# Editing a nanobody against LptA

The target is LptA, a bacterial periplasmic protein that helps carry lipopolysaccharide to the outer membrane.

Target sequence: MNAENMKKEVHFLGNVMIKQANNWLHGDKVIVYFDENNATNKYEAIGKVTFEFKKEKSFYKGSANKVTYFPVKSQYILTGKAVIDDQVNKRHVNGDEIVFDMLTGNANVKGSRKKPVKFIFDMENAK

Starting nanobody (VHH): QVQLQESGGGLVQAGGSLRLSCAVSGSNVKFIYEDWYRQAPGKQRELVASLMSDGIEIYADSVKGRFTITRDNAKNTVYLQMNSLKPEDTAVYYCHAAARNRRNPDEDDHYWGQGTQVTVSS

Backbone model:
């Protein structure tokens, strides 16, 4: 793993794991973006991203080509061959892009990148 | 004047554990992140673990599940707990921290410790 500092960005290269409590993401590269107050704005994990999110009564596994995490919003955006598996309720969600709220478990699945179809998708009703 | 001082290195058998410490002194500087690098003989220095200011931890694949980075704010000290050590972990370990330059926000200031040797024998 190697770090490269750029304007308001730090790039972590070479098979990188992000960890927070019992949650982790693994990818080929991670970029950390900072705001003008030196606070973290967002994280991007890029390349064969896999993850496990575990919170009390919830357990999710998944994958995507890219995962973007916004800490303030507690929001994850999974882009490219995105998959979330709810290990507790045995639900499977996939799409081109999934906007996932870890606090509620809600996943908003979007269609193709040219004309995304937005709908609210209840994780209990996922295929 | 910011100073980083590592300690806790030494000789350990494979499968053993060590805890490295990085004491930070002379600082009113807010770090955007703190991390640990290592350099084995004949290899380039590599980043093994980082601790972001929001508490998120970043690990190289080679150490995930075995190493843990933490901070004790009361002692102004960063730790690297190294478990299940392997001969491949033998290296000089360096503490590093980065802060945003207040006068030129496009630049970061970088602070390095002197390094501490970790040797893992089979």
């Amino acid at each position: 793993m190697n770090a490269e500092n750029m304007k308001k960005e730090v790039h972590f290269l070479g098979n990188v794991m992000i960890k927070q409590a019992n949650n982790w993401l693994h990818g080929d590269k991670v970029i950390v973006y900072f705001d003008e107050n030196n606070a973290t704005n967002k994280y991007e994990a890029i390349g064969k991203v896999t993850f496990e999110f575990k919170k009390e009564k919830s357990f999710y596994k998944g994958s995507a080509n890219k995962v973007t995490y916004f800490p303030v919003k507690s929001q994850y955006i999974l882009t490219g061959k995105a998959v979330i598996d709810d290990q507790v309720n045995k639900r499977h969600v996939n799409g081109d892009e999934i906007v996932f709220d870890m606090l509620t478990g809600n996943a908003n699945v979007k269609g193709s990148r040219k004309k995304p179809v937005k709908f609210i998708f209840d994780m209990e009703n996922a295929k | 004047q910011v100073q980083l001082q590592e300690s806790g290195g030494g000789l350990v058998q494979a499968g053993g554990s060590l805890r490295l410490s990085c004491a930070v002194s002379g600082s009113n500087v807010k770090f955007i992140y703190e991390d640990w690098y290592r350099q084995a003989p004949g290899k380039q220095r590599e980043l093994v673990a980082s601790l972001m200011s929001d508490g998120i931890e970043i690990y190289a694949d080679s150490v995930k599940g075995r190493f843990t980075i933490t901070r004790d704010n009361a002692k102004n000290t960063v730790y690297l707990q190294m478990n299940s050590l392997k001969p491949e972990d033998t290296a000089v370990y360096y503490c590093h921290a980065a802060a945003r330059n207040r006068r030129n926000p496009d630049e970061d200031d970088h602070y390095w410790g002197q390094g501490t040797q970790v040797t893992v024998s089979s």

All structures and binding outcomes here are computed, and none is measured. Residues are numbered sequentially along each chain, without an antibody numbering scheme.

The starting binder pairs its backbone with the target's: L47 with target M1, E57 with K19, Y59 with M17 and D61 with N15. Binder L47, S50, M52 and I58 gather around target F12, while D54 hydrogen-bonds to target T40 and Y43. CDR1 and CDR3 reach target N5, K7, V10, F34 and N38. Each variant is compared with the parent, the best design up to that point.

## 1. R100P

Swapping in R100P is predicted to make the nanobody a stronger binder. In CDR3, R100 hydrogen-bonds to target N38 but holds its positive charge near target K8. Proline gives up the bond and still rests against N38, while binder H110 gains contact with target N5. Relief of charge repulsion is a plausible cause, perhaps helped by a stiffer loop. This variant becomes the parent.

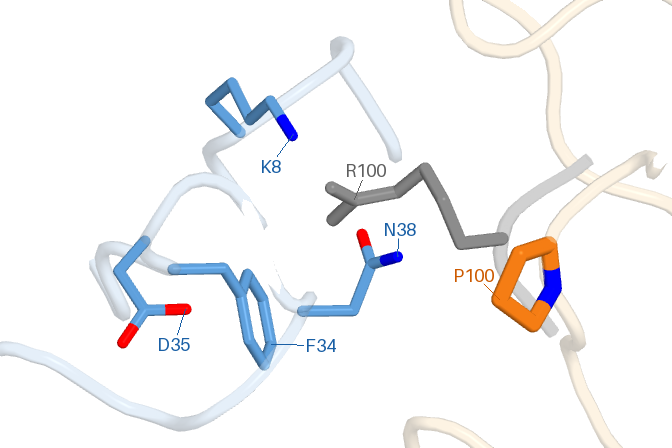
R100P near target K8, F34, D35 and N38, with the old side chain in gray, the new one in orange and target residues in blue. The close-ups each come from a single predicted structure, whose polar contacts are dashed; some don't hold up in repeat predictions, and the text doesn't count them.

## 2. Y33R/Y59L

Y33R/Y59L leaves the nanobody a stronger binder in the prediction. In CDR1, arginine keeps the tyrosine's contact with target V10 but not its hydrogen bond to N5. In CDR2, leucine retains the backbone bond to target M17 while shedding the ring's packing against M17 and K19.

Elsewhere, binder I56 reaches target P71, I58 meets target Y43, and D108 forms a salt bridge with target K8. Binder L47 loses target M1, and I32 loses target N38. The interface may be settling differently, but neither edit can be credited alone. Both are carried forward.

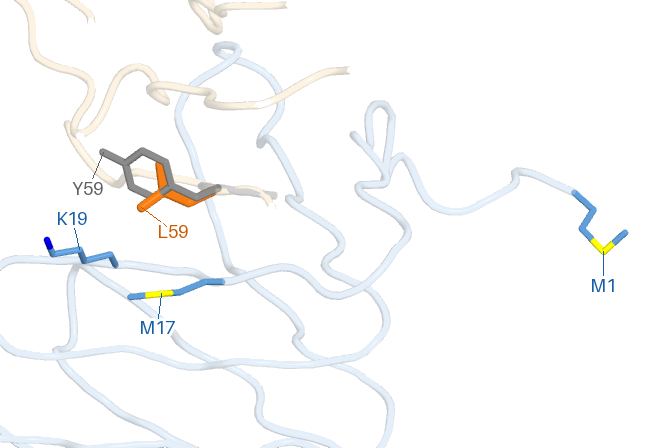
Y59L beside target M1, M17 and K19.

## 3. D106E

The computed effect of D106E on binding is essentially null. In the parent, this CDR3 aspartate only grazes target K8, and the longer glutamate only brushes target N5 and K7. Keeping the charge at such a loose contact probably changes little. The parent stays.

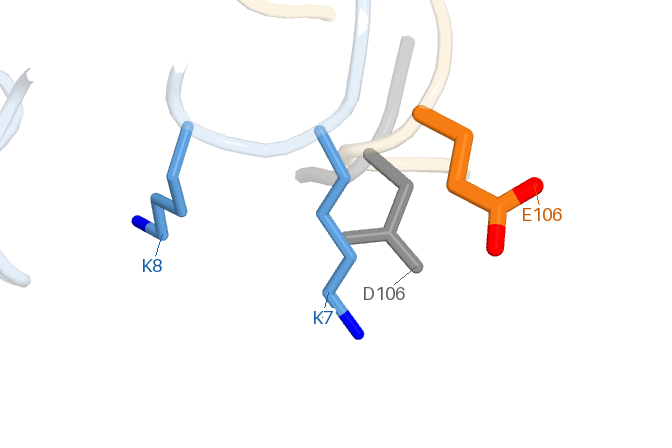
D106E near target K7 and K8.

## 4. I56Y

According to the structural model, I56Y greatly decreases binding. In CDR2, I56 lies against target Q20, Y43, Y69 and P71. Tyrosine adds hydrogen bonds to Q20 and Y69 and reaches I18, but loses P71, while binder I58 parts from target Y43. The new bonds do not translate into a gain, possibly because the large ring fits this site less well than a compact aliphatic group. The edit is dropped.

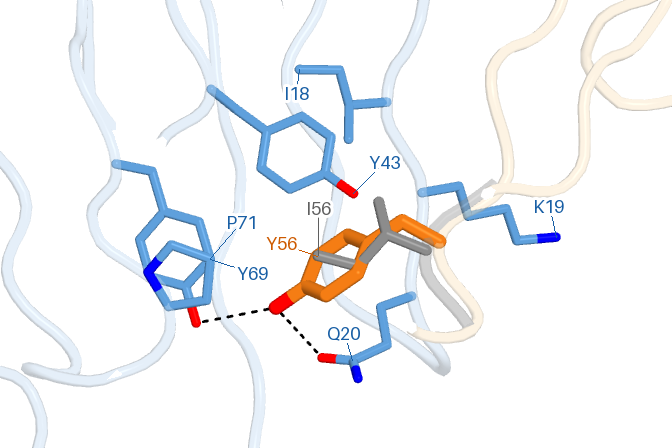
I56Y among target I18, K19, Q20, Y43, Y69 and P71.

## 5. E57Y/P105Y

Were the binder to take on E57Y/P105Y, the expected result would be a loss of binding. In CDR2, Y57 keeps the backbone bond to target K19 and adds packing against it. In CDR3, Y105 loses the proline's backbone hydrogen bond to target K8 and scarcely meets that residue. Losing an acid near a lysine or loosening the loop could each matter, but the pair cannot separate them. Neither edit is kept.

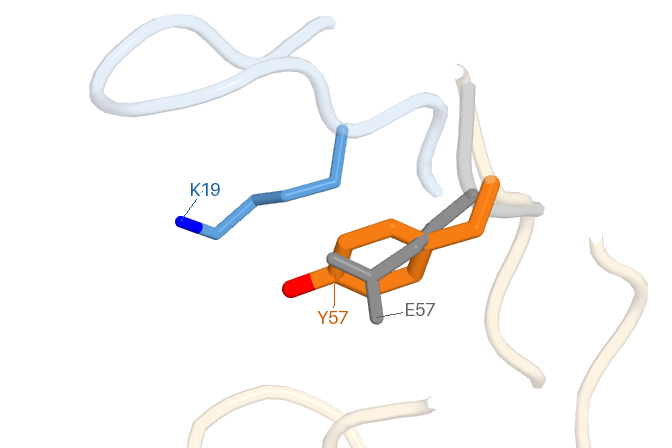
E57Y beside target K19.

## 6. S50T/S53E

Swapping in S50T/S53E should, by prediction, leave an about equally good binder. Both positions are in CDR2. Threonine sits against target F12 as serine does. S53 only skims target N38 and T40, whereas glutamate hydrogen-bonds to the side chain and backbone of T40. These bonds bring no net gain for the pair, perhaps because exposed polar groups bond about as well with water. The parent is unchanged.

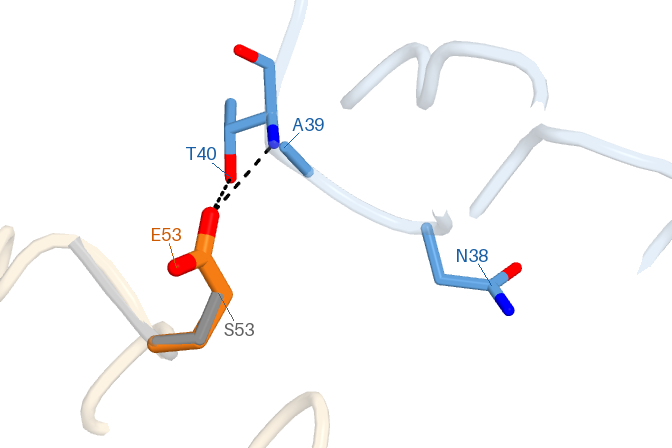
S53E near target N38, A39 and T40.

## 7. E57D/P105M

E57D/P105M leaves the nanobody a much weaker binder in the model. D57 preserves the charge and the backbone bond to target K19, while M105 loses the backbone bond to target K8. Binder I56 also slips from target P71, and I58 from target Y43. Aspartate generally suits strands less well than glutamate, which could strain the pairing, but the contacts do not explain so large a drop. Both edits are discarded.

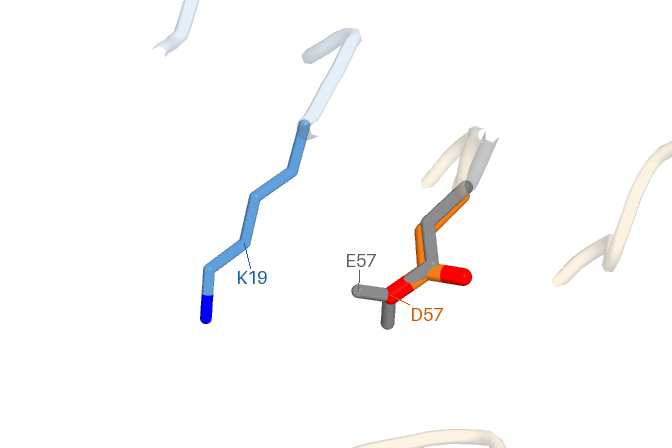
E57D beside target K19.

## 8. S53W

The predicted effect of S53W on binding is unfavorable. Serine lies at the fringe of target N38 and T40, and tryptophan finds no lasting contact at all. Next door, binder D54 stops packing against T40. Since glutamate is tolerated here alongside S50T, the trouble may be a bulky, largely nonpolar ring at a polar edge. Serine stays.

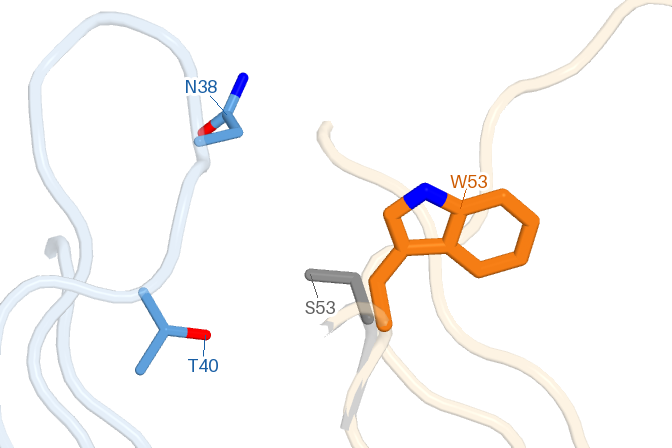
S53W near target N38 and T40.

## 9. M52G

According to the model, M52G decreases binding. This CDR2 methionine lies against target F12, V32, F34 and Y43, and glycine loses them all. Binder R33 shifts from target V10 toward F12 and F34 and hydrogen-bonds to Y43. It appears to be an inadequate substitute for a flexible, nonpolar side chain on this hydrophobic patch. The parent keeps M52.

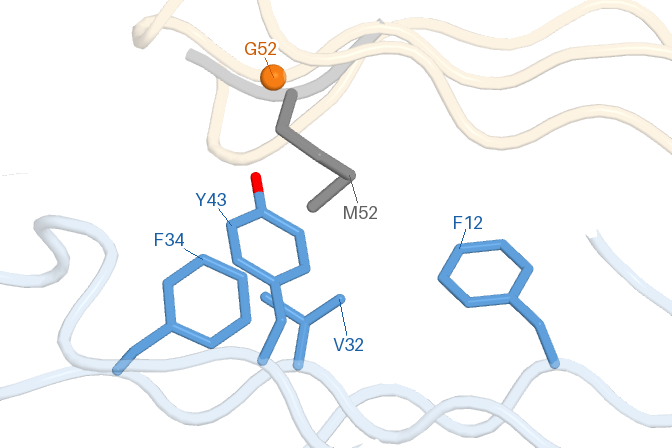
M52G with target F12, V32, F34 and Y43.

## 10. P105V

Were the binder to take on P105V, the prediction is for little change in binding. Valine loses the backbone bond to target K8 and has no persistent target contact, while binder L59 gains packing against target M17. The K8 bond therefore seems dispensable, and its loss alone is unlikely to explain variants 5 and 7. The edit is not kept.

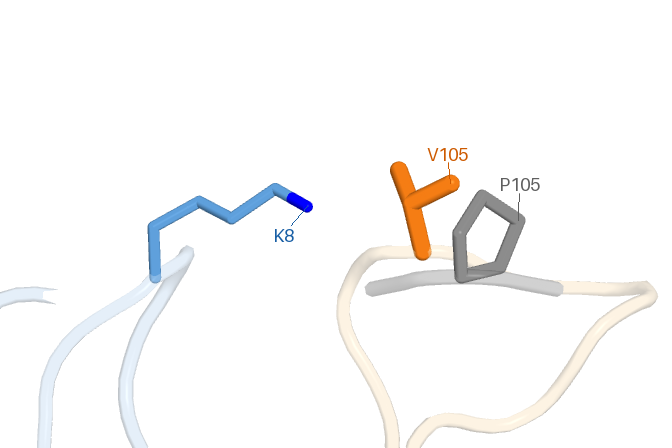
P105V near target K8.

## 11. I32K

Swapping in I32K is expected to give a stronger binder. In the parent, this CDR1 isoleucine contacts only target F34, whereas lysine spans F34 and N38. Its hydrocarbon stem can lie against the ring while its charged tip stays in polar surroundings, which may explain the gain.

Binder R33 also bonds to target N5, and L47 regains target M1, though both changes occur in weaker variants too. The salt bridge from binder D108 to target K8 disappears, so it is apparently not essential. This variant is the new parent.

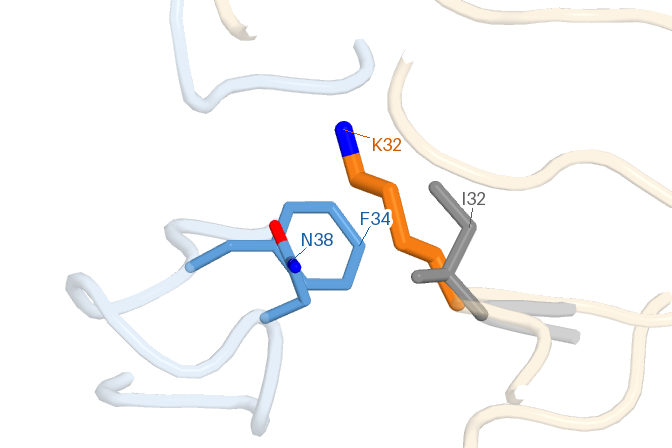
I32K beside target F34 and N38.

## 12. E57M

E57M leaves the nanobody about as good a binder in the prediction. Methionine holds the backbone bond to target K19 and adds side-chain packing there, while binder M52 and D54 each lose an interaction with target T40. A negative charge seems unnecessary at position 57, with the backbone supplying the main contact. The parent stands.

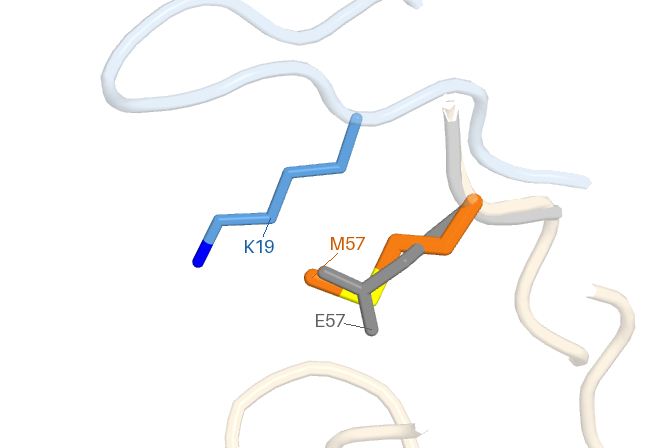
E57M beside target K19.

## 13. K32F

The modelled effect of K32F on binding is unfavorable. Phenylalanine still meets target F34 but loses N38. Binder K64 gains contact with target H26, and M52 loses target T40. Like isoleucine, the ring offers no polar tip, which suggests that this site rewards more than hydrophobic contact. Lysine is retained.

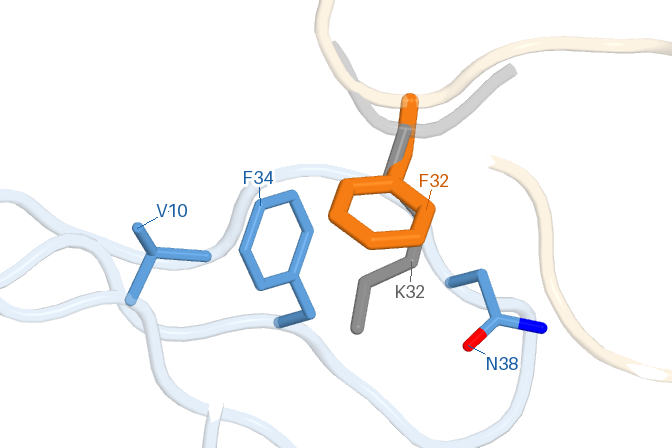
K32F near target V10, F34 and N38.

## 14. E57D/D108I

According to the structural model, E57D/D108I reduces binding. D57 again keeps the backbone bond to target K19. In CDR3, D108 only brushes target N5, and isoleucine makes no stable contact. Both variants containing E57D are predicted to be weaker, which casts suspicion on aspartate, but it is never tested alone, and an exposed isoleucine could also be costly. Neither edit is carried forward.

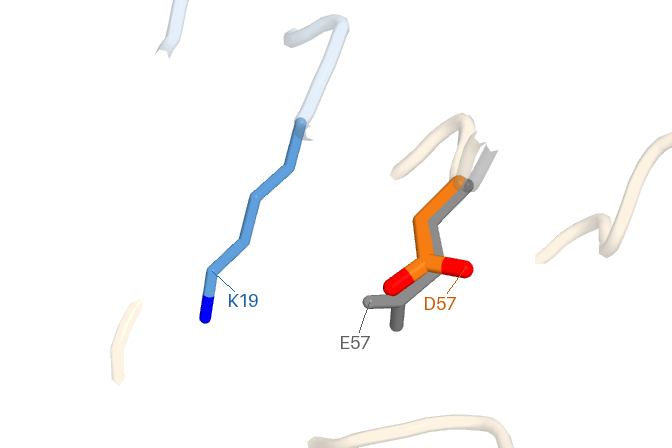
E57D next to target K19.

## 15. L59P

Were the binder to take on L59P, the computed result would be weaker binding. L59 pairs with the backbone of target M17. Proline, which has no amide hydrogen to donate, loses that bond and leans on target K19 instead. The backbone bonds from binder D61 to target N15 and from L47 to target M1 also vanish, despite new hydrogen bonds from D54 to target Q20 and from D61 to N15. Disrupted strand pairing is the likely cause. The edit is dropped.

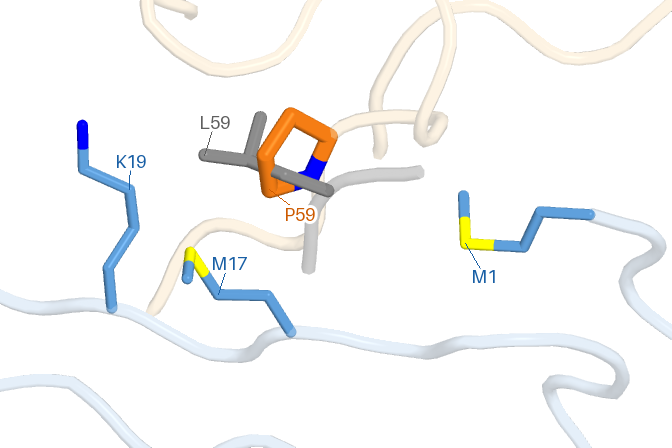
L59P beside target M1, M17 and K19.

## The final design

The best design is variant 11, which carries I32K/Y33R/Y59L/R100P. It is predicted to bind far better than the start, and its interface is modelled with confidence.

Final sequence: QVQLQESGGGLVQAGGSLRLSCAVSGSNVKFKREDWYRQAPGKQRELVASLMSDGIEILADSVKGRFTITRDNAKNTVYLQMNSLKPEDTAVYYCHAAAPNRRNPDEDDHYWGQGTQVTVSS

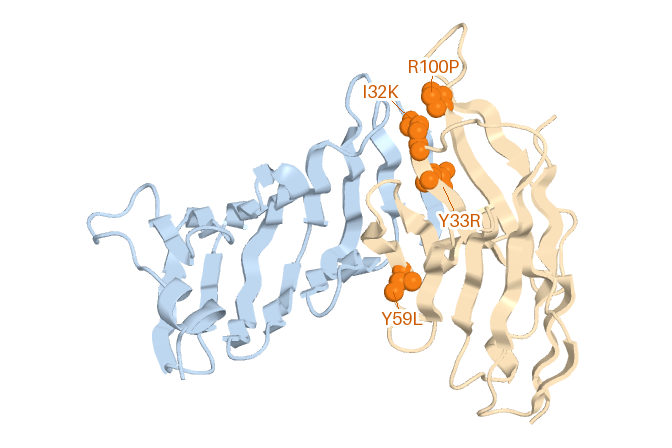
The final complex, with the target in pale blue, the binder in pale orange and side chains that differ from the start as orange spheres.

## What this target wants from a binder

The predictions favor intact backbone pairing between binder positions 57, 59 and 61 and target K19, M17 and N15. Glutamate or methionine serves at 57 and leucine at 59. Proline at 59 is disfavored, and aspartate at 57 is suspect.

They also favor nonpolar cover over the target's F12, V32 and Y43 patch, with methionine at binder position 52, flanked by L47 and I58, and compact isoleucine at 56. Binder D54 supplies hydrogen bonds to target T40 and Y43, although it is never varied.

Toward the edges, the models prefer lysine at 32, spanning target F34 and N38, and proline over arginine at 100, near target K8. Arginine at 33 is supported only together with leucine at 59. Binder positions 105 and 106 tolerate the modest edits tried singly. The predictions argue against removing the side chain at 52 and against aromatic rings at 32, 53 or 56, even when a ring brings new hydrogen bonds.